A nanobody against an ABM domain-containing protein from Gimesia aquarii

The starting design is a 121-residue nanobody that meets its target, an ABM domain-containing protein from Gimesia aquarii, mainly through CDR3.

Target sequence: MIMSEKVIVEWAPFTLAEGISEPALLKASEALQEGFLRKQKGFLRRDLLKREGRQWVDVIHWASNEDASSAMQAVNESTSCQAYFQLMENIEAAEGDMVHFTKVRSWE

Starting nanobody: QVQLVESGGGLVQAGGSLRLSCAASGFTFSIHIMHWYRQAPGKEREWVAAIEAGDDDTHYADSVKGRFTISRDNAKNTVYLQMNSLKPEDTAVYYCNVRVPTGYYRPKEYWGQGTQVTVSA

Predicted starting complex, target first:
Amino acid sequence: MIMSEKVIVEWAPFTLAEGISEPALLKASEALQEGFLRKQKGFLRRDLLKREGRQWVDVIHWASNEDASSAMQAVNESTSCQAYFQLMENIEAAEGDMVHFTKVRSWE
Amino acid sequence: QVQLVESGGGLVQAGGSLRLSCAASGFTFSIHIMHWYRQAPGKEREWVAAIEAGDDDTHYADSVKGRFTISRDNAKNTVYLQMNSLKPEDTAVYYCNVRVPTGYYRPKEYWGQGTQVTVSA
Repeated sequence: MIMSEKVIVEWAPFTLAEGISEPALLKASEALQEGFLRKQKGFLRRDLLKREGRQWVDVIHWASNEDASSAMQAVNESTSCQAYFQLMENIEAAEGDMVHFTKVRSWE
Repeated sequence: QVQLVESGGGLVQAGGSLRLSCAASGFTFSIHIMHWYRQAPGKEREWVAAIEAGDDDTHYADSVKGRFTISRDNAKNTVYLQMNSLKPEDTAVYYCNVRVPTGYYRPKEYWGQGTQVTVSA
């Protein structure tokens, strides 16, 4: 019996700091995508979602929990990650703290 | 270890000008976005202006657009707020702010002690 690794879905809600425009967020998001995330082992897909006001969510799919955990540790050495995270307020978003999910099934 | 020290506040007549300074230390100033906030007596702290790192793009609250100018000097680790055409409603304590990533998605916020600006009618 072979147990395949399941995709991990990272749900990372945040509040965009006041005075930061959507174009500025998207510019930093693009730099993060190309300078960091695309290069991480196990990166599969990312969606940046917008809610009301200044509330946003990054949804990131990883090939395994180990890959997600390794990327989380690597952000401290990434200037593009720092440039992105500094755009955010340190307050609880509507969806709460960051959560990881195991993708059990998906349909197309 | 992060320190922000505001200065340049004071008493000024309506229509006058002041220039605030915020001296920063304890982080890599040149790569961080700097903000000014203000808090009037009995009111919530409100955002005033921001200046981005790198290209130095600036952003302003509607209430101060055209009157206030934020700028930075990376060699001196200092951010400035030039306040022109001051109104009594600009009376507040003005705070410098920076958000420094020390973890994932939740940067640590740092504030100065503030500098008082009082605009008399």

Residues are numbered sequentially along each chain, not by an antibody scheme. All structures and binding effects here are predictions from modelled interfaces, not measurements.

The binder's Tyr104 and Tyr105 lie among the target's strands and helices, with Pro101 against a helix and Arg99, Arg106 and Pro107 beside loops. CDR1 holds the target's Gln86 through backbone hydrogen bonds, framework Trp47 covers the target's Glu18 and Gly19, and Asp55 of CDR2 pairs with the target's Lys27. Each design is made from, and compared with, the best so far, called the template.

The first design puts lysine in place of Arg106, a CDR3 residue that hydrogen-bonds to the backbone of the target's Pro13 and touches Asn90. Computed binding stays about level, and arginine remains. The lysine trades those contacts for a salt bridge with the target's Asp97, which may be a roughly even exchange.

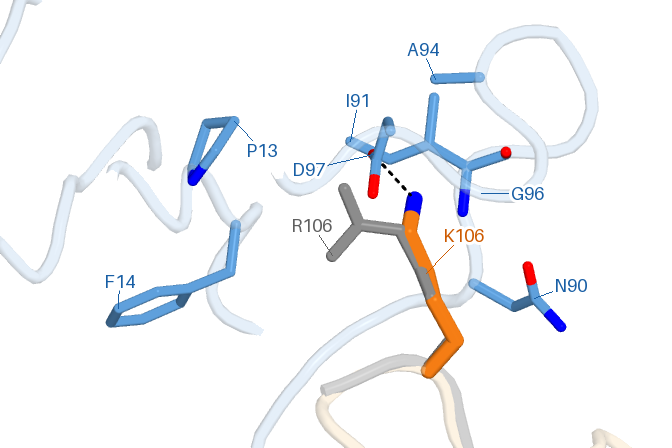
Lysine in place of Arg106 near the target's Pro13, Asn90 and Asp97, with the old side chain gray, the new one orange and target residues blue. These views use one predicted model apiece and draw its polar contacts as dashes; a bond that most other predictions lack is treated as absent in the text.

Next comes valine in place of Pro107, which rests on the target's Met88 and makes a backbone hydrogen bond to Asn90. This is predicted to improve binding, and the design becomes the template. Valine lies against the target's Phe85 and Asn90. Its branched, nonpolar side chain probably suits the phenylalanine ring, enough to offset the loss of the binder's Arg106 hydrogen bond to Pro13.

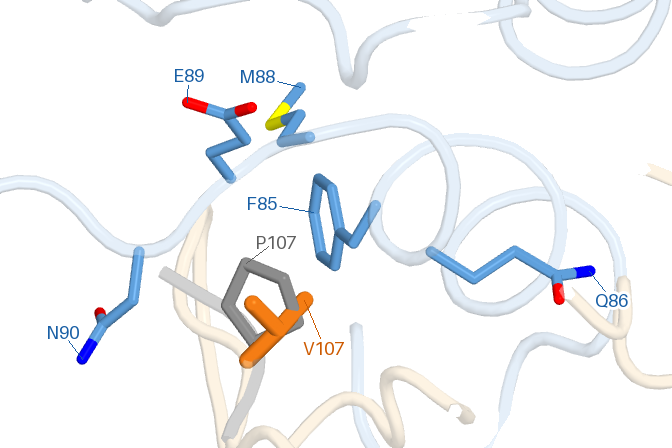
Valine in place of Pro107, with the target's Phe85, Met88 and Asn90.

Phenylalanine then goes in place of Pro101, the CDR3 residue lying along the target's helical Gln82, Phe85 and Gln86. Computed binding goes down sharply, so proline stays. The ring reaches the target's Val75 and Asn76 but leaves Gln86, and the binder's Tyr105 loses touch with Phe14 and Met98. The extra bulk seems to unseat the rest of the loop.

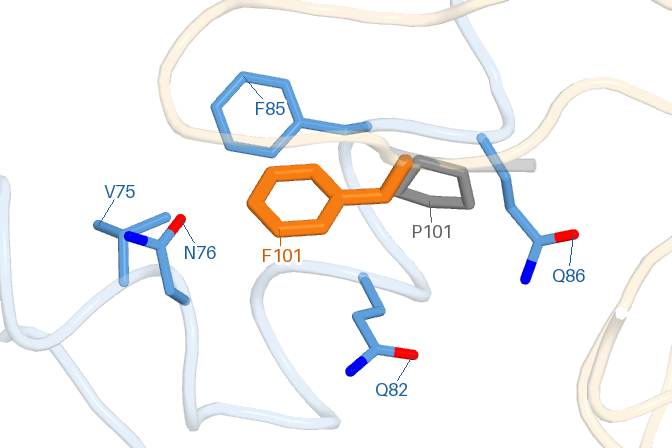
Phenylalanine in place of Pro101, with the target's Val75, Asn76, Gln82, Phe85 and Gln86.

The binder's Tyr105 hydrogen-bonds to the target's Asp58 and sits among Ala12, Phe14, Tyr84, Phe85, Met88 and Met98. Tryptophan in its place is predicted to weaken binding and is not kept. The indole retains most of these neighbours but hydrogen-bonds to Glu10 instead of Asp58, while the binder's Tyr104 comes away from Phe85 and Met98. The pocket probably fits a phenol better than a wider ring.

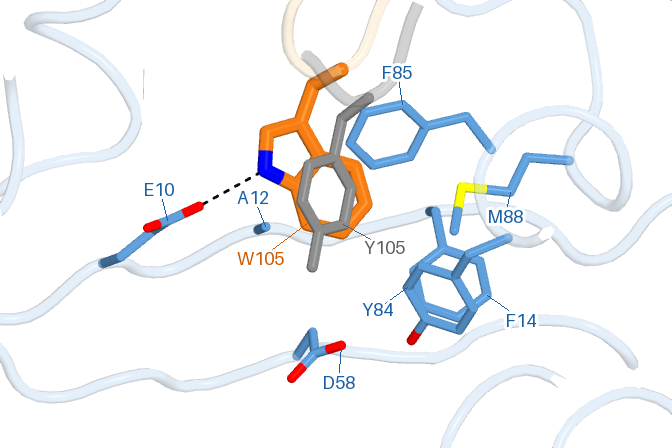
Tryptophan in place of Tyr105, with the target's Glu10, Phe14, Asp58 and Phe85.

One position earlier, tryptophan goes in place of Tyr104, which hydrogen-bonds to the target's Glu10 and contacts Met72, Val75, Phe85 and Met98. Predicted binding is essentially unchanged, and the template keeps tyrosine. Tryptophan preserves all those interactions and adds the target's Phe36. This site appears to have room for either aromatic hydrogen-bond donor.

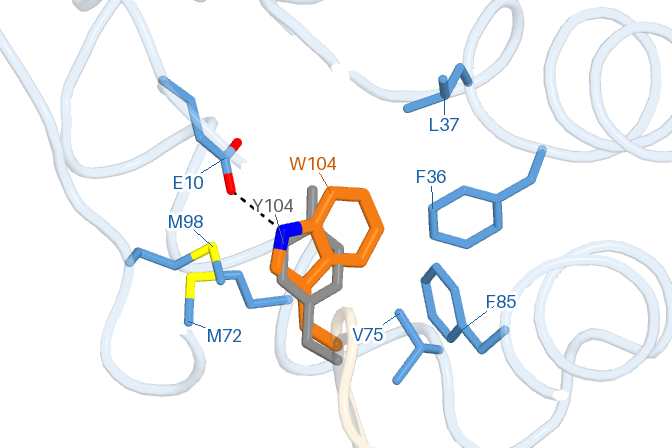
Tryptophan in place of Tyr104, with the target's Glu10, Phe36, Met72 and Phe85.

In CDR2, proline is tried in place of Ala53, which has no consistent contact with the target. The substitution makes little difference to computed binding and is dropped. Proline only grazes the target's Gln86. CDR3 picks up backbone hydrogen bonds to Asn90 while the binder's Arg99 leaves Ala17, with no evident net benefit.

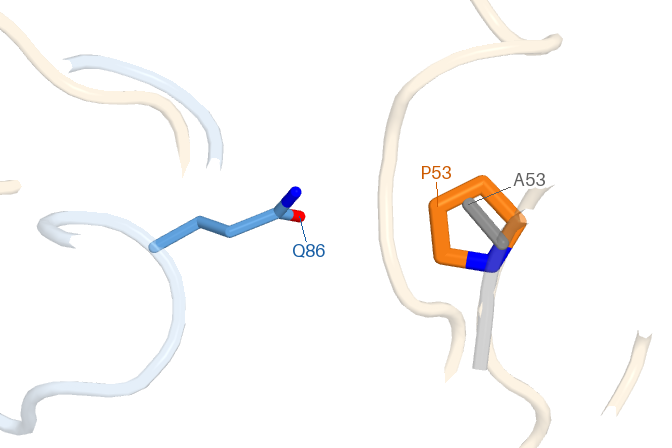
Proline in place of Ala53, with the target's Gln86.

The following design has lysine in place of Arg99, a CDR3 residue that meets Ala17 and Glu89 in the target's loops. Computed binding goes up, making this the new template. Lysine touches the same residues, and the binder's Glu109 gains a hydrogen bond to the backbone of the target's Asn90. The slimmer side chain may let the loop settle while keeping a positive charge near Glu89, though its own contacts do not explain the gain.

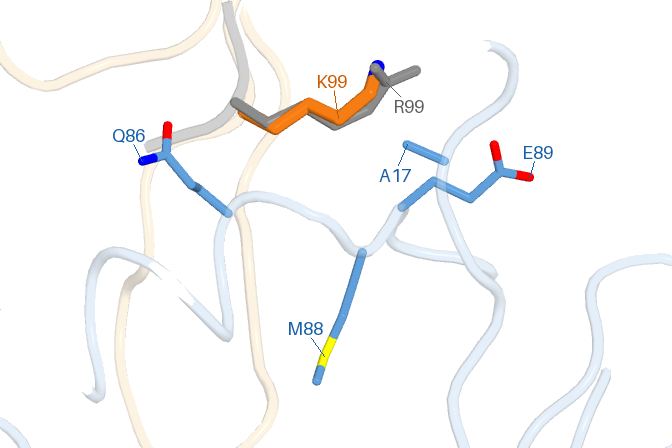
Lysine in place of Arg99, with the target's Ala17 and Glu89.

A combined design places valine at Ile33, arginine at His35, arginine at Lys99 and proline at Val107. In the template, Ile33 holds the target's Gln86, His35 brushes Ala17, Glu18 and Ile20, Lys99 meets Ala17 and Glu89, and Val107 contacts Phe85, Glu89 and Asn90. The set is predicted to impair binding severely and is discarded. Arg99 forms a salt bridge with Glu89, but Pro107 misses Phe85 and the binder's Glu109 loses its hydrogen bond. Undoing both earlier gains plausibly contributes, although the cost cannot be separated from that of the CDR1 substitutions.

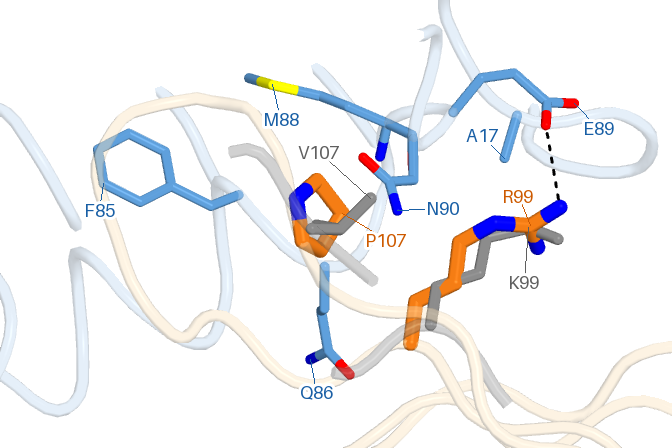
Proline in place of Val107 and arginine in place of Lys99, with the target's Ala17, Phe85, Glu89 and Asn90.

Another combination has phenylalanine in place of Ile33, glycine in place of both His59 and Lys99, and serine in place of Tyr105. The old residues touch, respectively, the target's Gln86, Gly19, the Ala17 and Glu89 pair, and the pocket by Asp58. Predicted binding falls steeply, and the template stands. The nanobody can no longer be placed reliably on the target, so there are no new contacts to read. Emptying the tyrosine pocket is a likely cause, but any of the substitutions could share the blame.

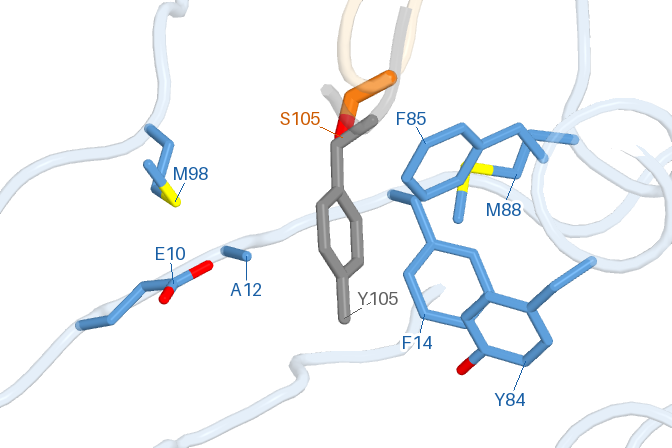
Serine in place of Tyr105, with the target's Ala12, Phe14, Tyr84 and Phe85.

Late in CDR3, serine goes in place of Glu109, which hydrogen-bonds to the backbone of the target's Asn90. Computed binding hardly moves, and glutamate is retained. Serine makes only a glancing contact with Asn90, the binder's Arg106 loses a salt bridge to Asp97, and Val107 gains Met88. The Glu109 hydrogen bond thus looks dispensable, and is a doubtful explanation for the benefit of Lys99.

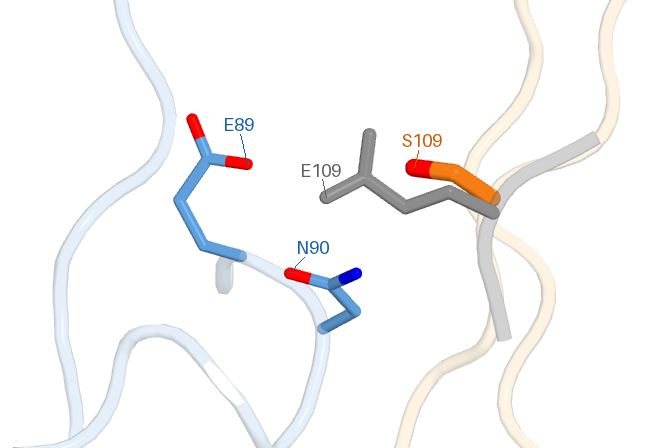
Serine in place of Glu109, with the target's Glu89 and Asn90.

Asparagine in place of Glu52 alters a CDR2 residue that only skims the target's Ala24. The prediction is for much the same binding, so the template is unchanged. Asparagine finds no lasting partner, and the salt bridge from the binder's Arg106 to Asp97 again disappears. Neither contact seems to carry much weight.

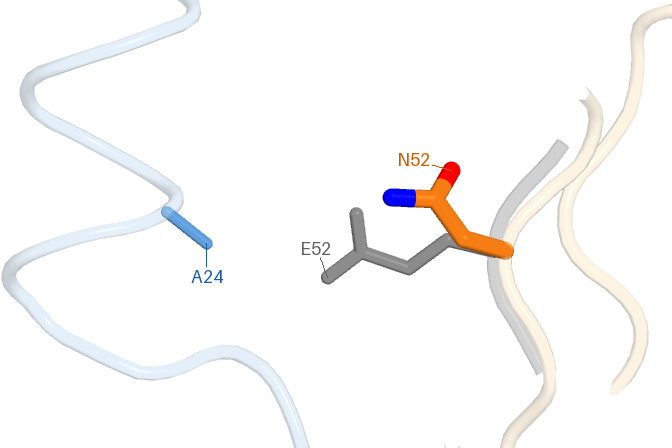
Asparagine in place of Glu52, with the target's Ala24.

That asparagine is next combined with threonine in place of Ile31, glycine in place of Asp55 and tryptophan in place of Tyr104. Beforehand, Ile31 makes a backbone hydrogen bond to the target's Gln86, Glu52 skims Ala24, Asp55 pairs with Lys27, and Tyr104 fills the site by Glu10. Together they are predicted to strengthen binding, and all four enter the template. Thr31 keeps the backbone bond, Asn52 and Gly55 have no steady partners, Trp104 adds the target's Phe36, and the binder's Val107 gains Met88. Asn52 and Trp104 were each neutral alone, so the gain may come from Thr31, Gly55 or the combination. The Lys27 salt bridge is apparently not required.

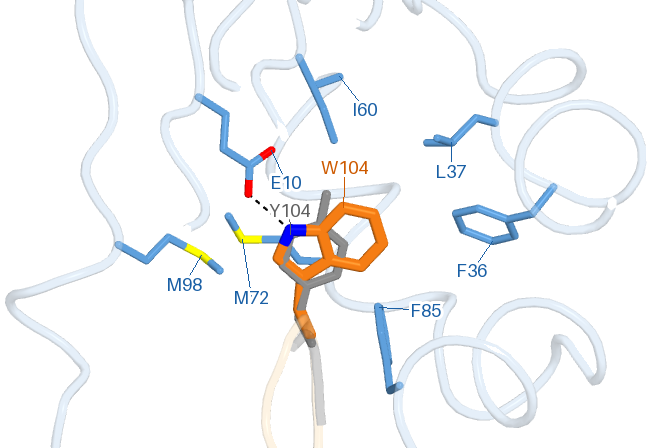
Tryptophan in place of Tyr104 within the combined design, with the target's Glu10, Phe36, Met72 and Phe85.

On this template, arginine goes in place of Tyr105, the ring that occupies the largely nonpolar pocket and bonds to the target's Asp58. Computed binding goes down, and tyrosine stays. Arginine makes salt bridges with both Glu10 and Asp58 but gives up Phe14, Tyr84 and Met88. Charge pairing probably cannot repay the lost ring contacts and the cost of drawing charged groups out of water.

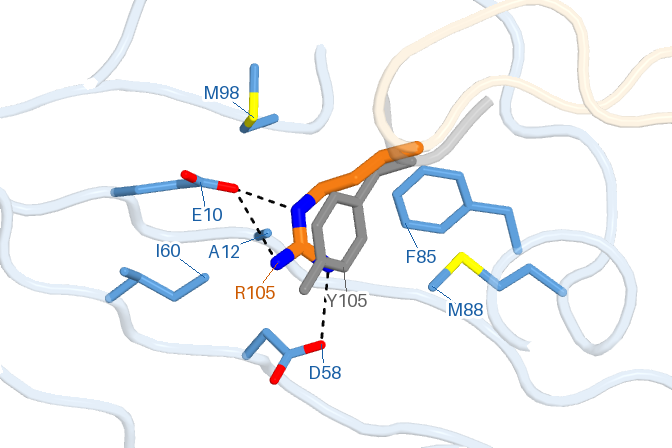
Arginine in place of Tyr105, with the target's Glu10, Asp58, Phe85 and Met88.

Tyrosine is then put in place of Trp104, which bonds to the target's Glu10 and spans Phe36, Met72, Val75, Phe85 and Met98. No clear change in binding is predicted, and the template keeps tryptophan. Tyrosine holds everything except Phe36, while the binder's Val107 leaves Met88. This suggests that tryptophan was not the main source of the combined design's gain.

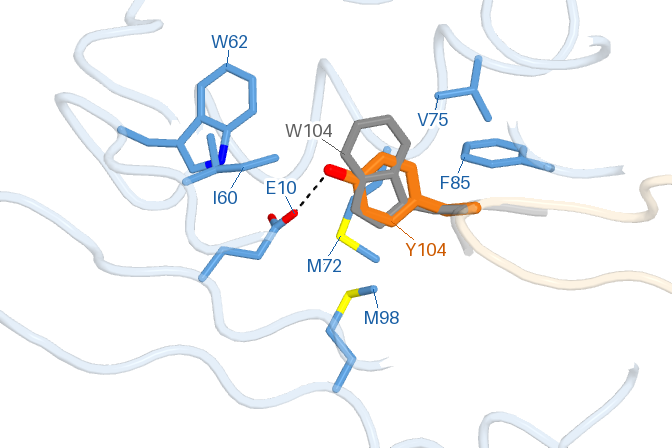
Tyrosine in place of Trp104, with the target's Glu10, Met72, Val75 and Phe85.

Glycine in place of Val107 removes a binder side chain that touches the target's Phe85, Met88, Glu89 and Asn90. It is predicted to impair binding, so valine remains. Glycine makes a backbone hydrogen bond with the target's Glu92 instead, and the binder's Tyr105 slips off Phe14. Like proline, it misses Phe85, which supports a role for nonpolar contact there; a floppier loop may add to the cost.

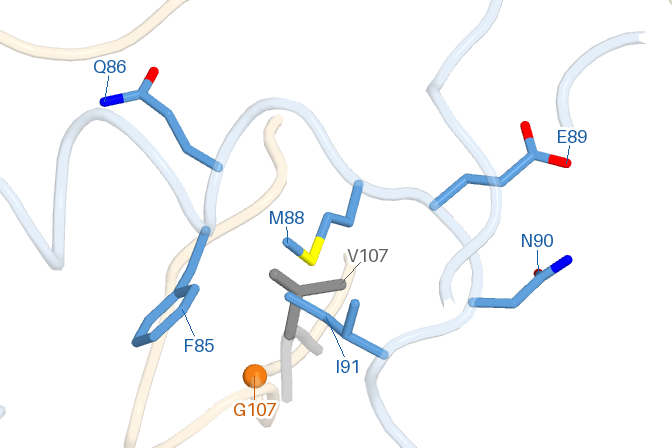
Glycine in place of Val107, with the target's Phe85, Met88, Glu89 and Asn90.

Aspartate is tried in place of Trp104, the binder's hydrogen-bond donor to the target's Glu10 and a partner of Phe36 and Phe85. Predicted binding weakens, and the substitution is rejected. Aspartate still touches Met72, Val75 and Met98, but loses both phenylalanines and brings a negative charge close to Glu10. Repulsion and an underfilled nonpolar site probably both matter.

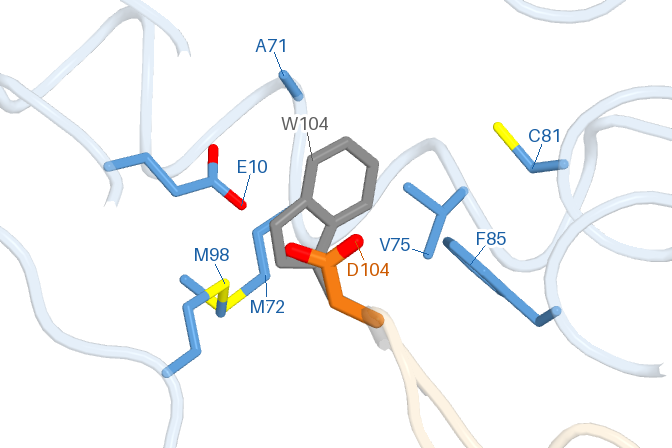
Aspartate in place of Trp104, with the target's Glu10, Met72, Val75 and Met98.

Asparagine in place of Pro101 changes the binder residue resting on the target's Gln82, Phe85 and Gln86. Computed binding holds about steady, and proline is kept. Asparagine stays against Gln82 and Phe85 while leaving Gln86. Set beside the phenylalanine result, this suggests that compact size matters more here than the proline ring itself.

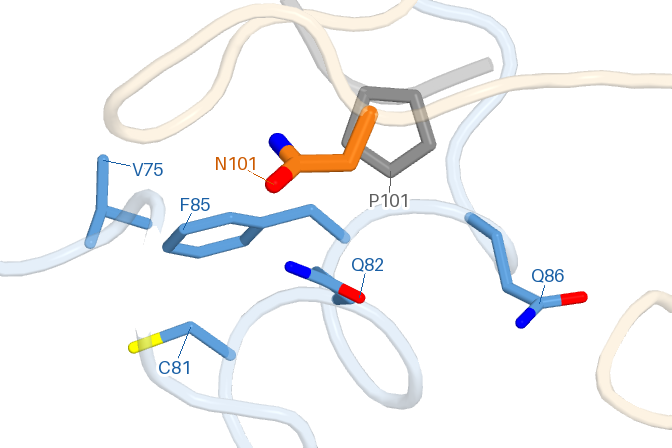
Asparagine in place of Pro101, with the target's Gln82, Phe85 and Gln86.

The best design overall is the last template, carrying Thr31, Asn52, Gly55, Lys99, Trp104 and Val107. It is predicted to bind far better than the starting design, with a confidently modelled interface.

Final nanobody: QVQLVESGGGLVQAGGSLRLSCAASGFTFSTHIMHWYRQAPGKEREWVAAINAGGDDTHYADSVKGRFTISRDNAKNTVYLQMNSLKPEDTAVYYCNVKVPTGWYRVKEYWGQGTQVTVSA

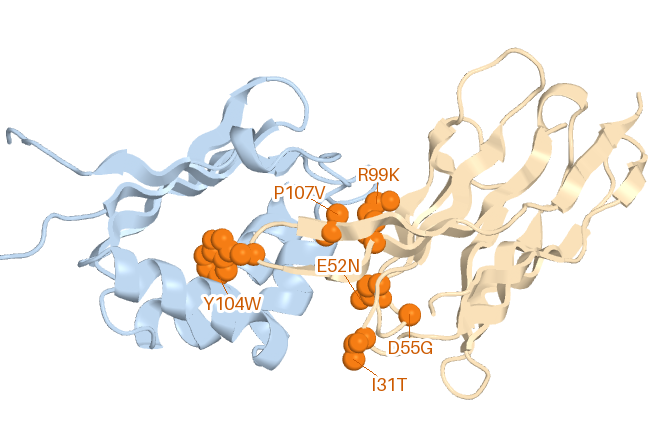
The final complex, with the target pale blue, the binder pale orange and side chains that differ from the start as orange spheres.

The predictions favor a CDR3 that sets two neighbouring aromatic rings into the target's nonpolar site around Phe85 and Met98, each with a hydrogen bond to an acidic residue. Binder position 105 prefers tyrosine, paired with the target's Asp58, over tryptophan or arginine. Position 104 takes tyrosine or tryptophan, paired with Glu10. Around them, the predictions favor a compact residue at 101, valine at 107 against Phe85, and lysine over arginine at 99 beside Glu89. CDR1 backbone bonds to the target's Gln86 persist in the final design, whereas the outlying polar contacts of binder positions 55, 106 and 109 appear negotiable. The changes to avoid are a bulky ring at 101, a negative charge at 104, loss of the tyrosine at 105, and glycine or proline at 107.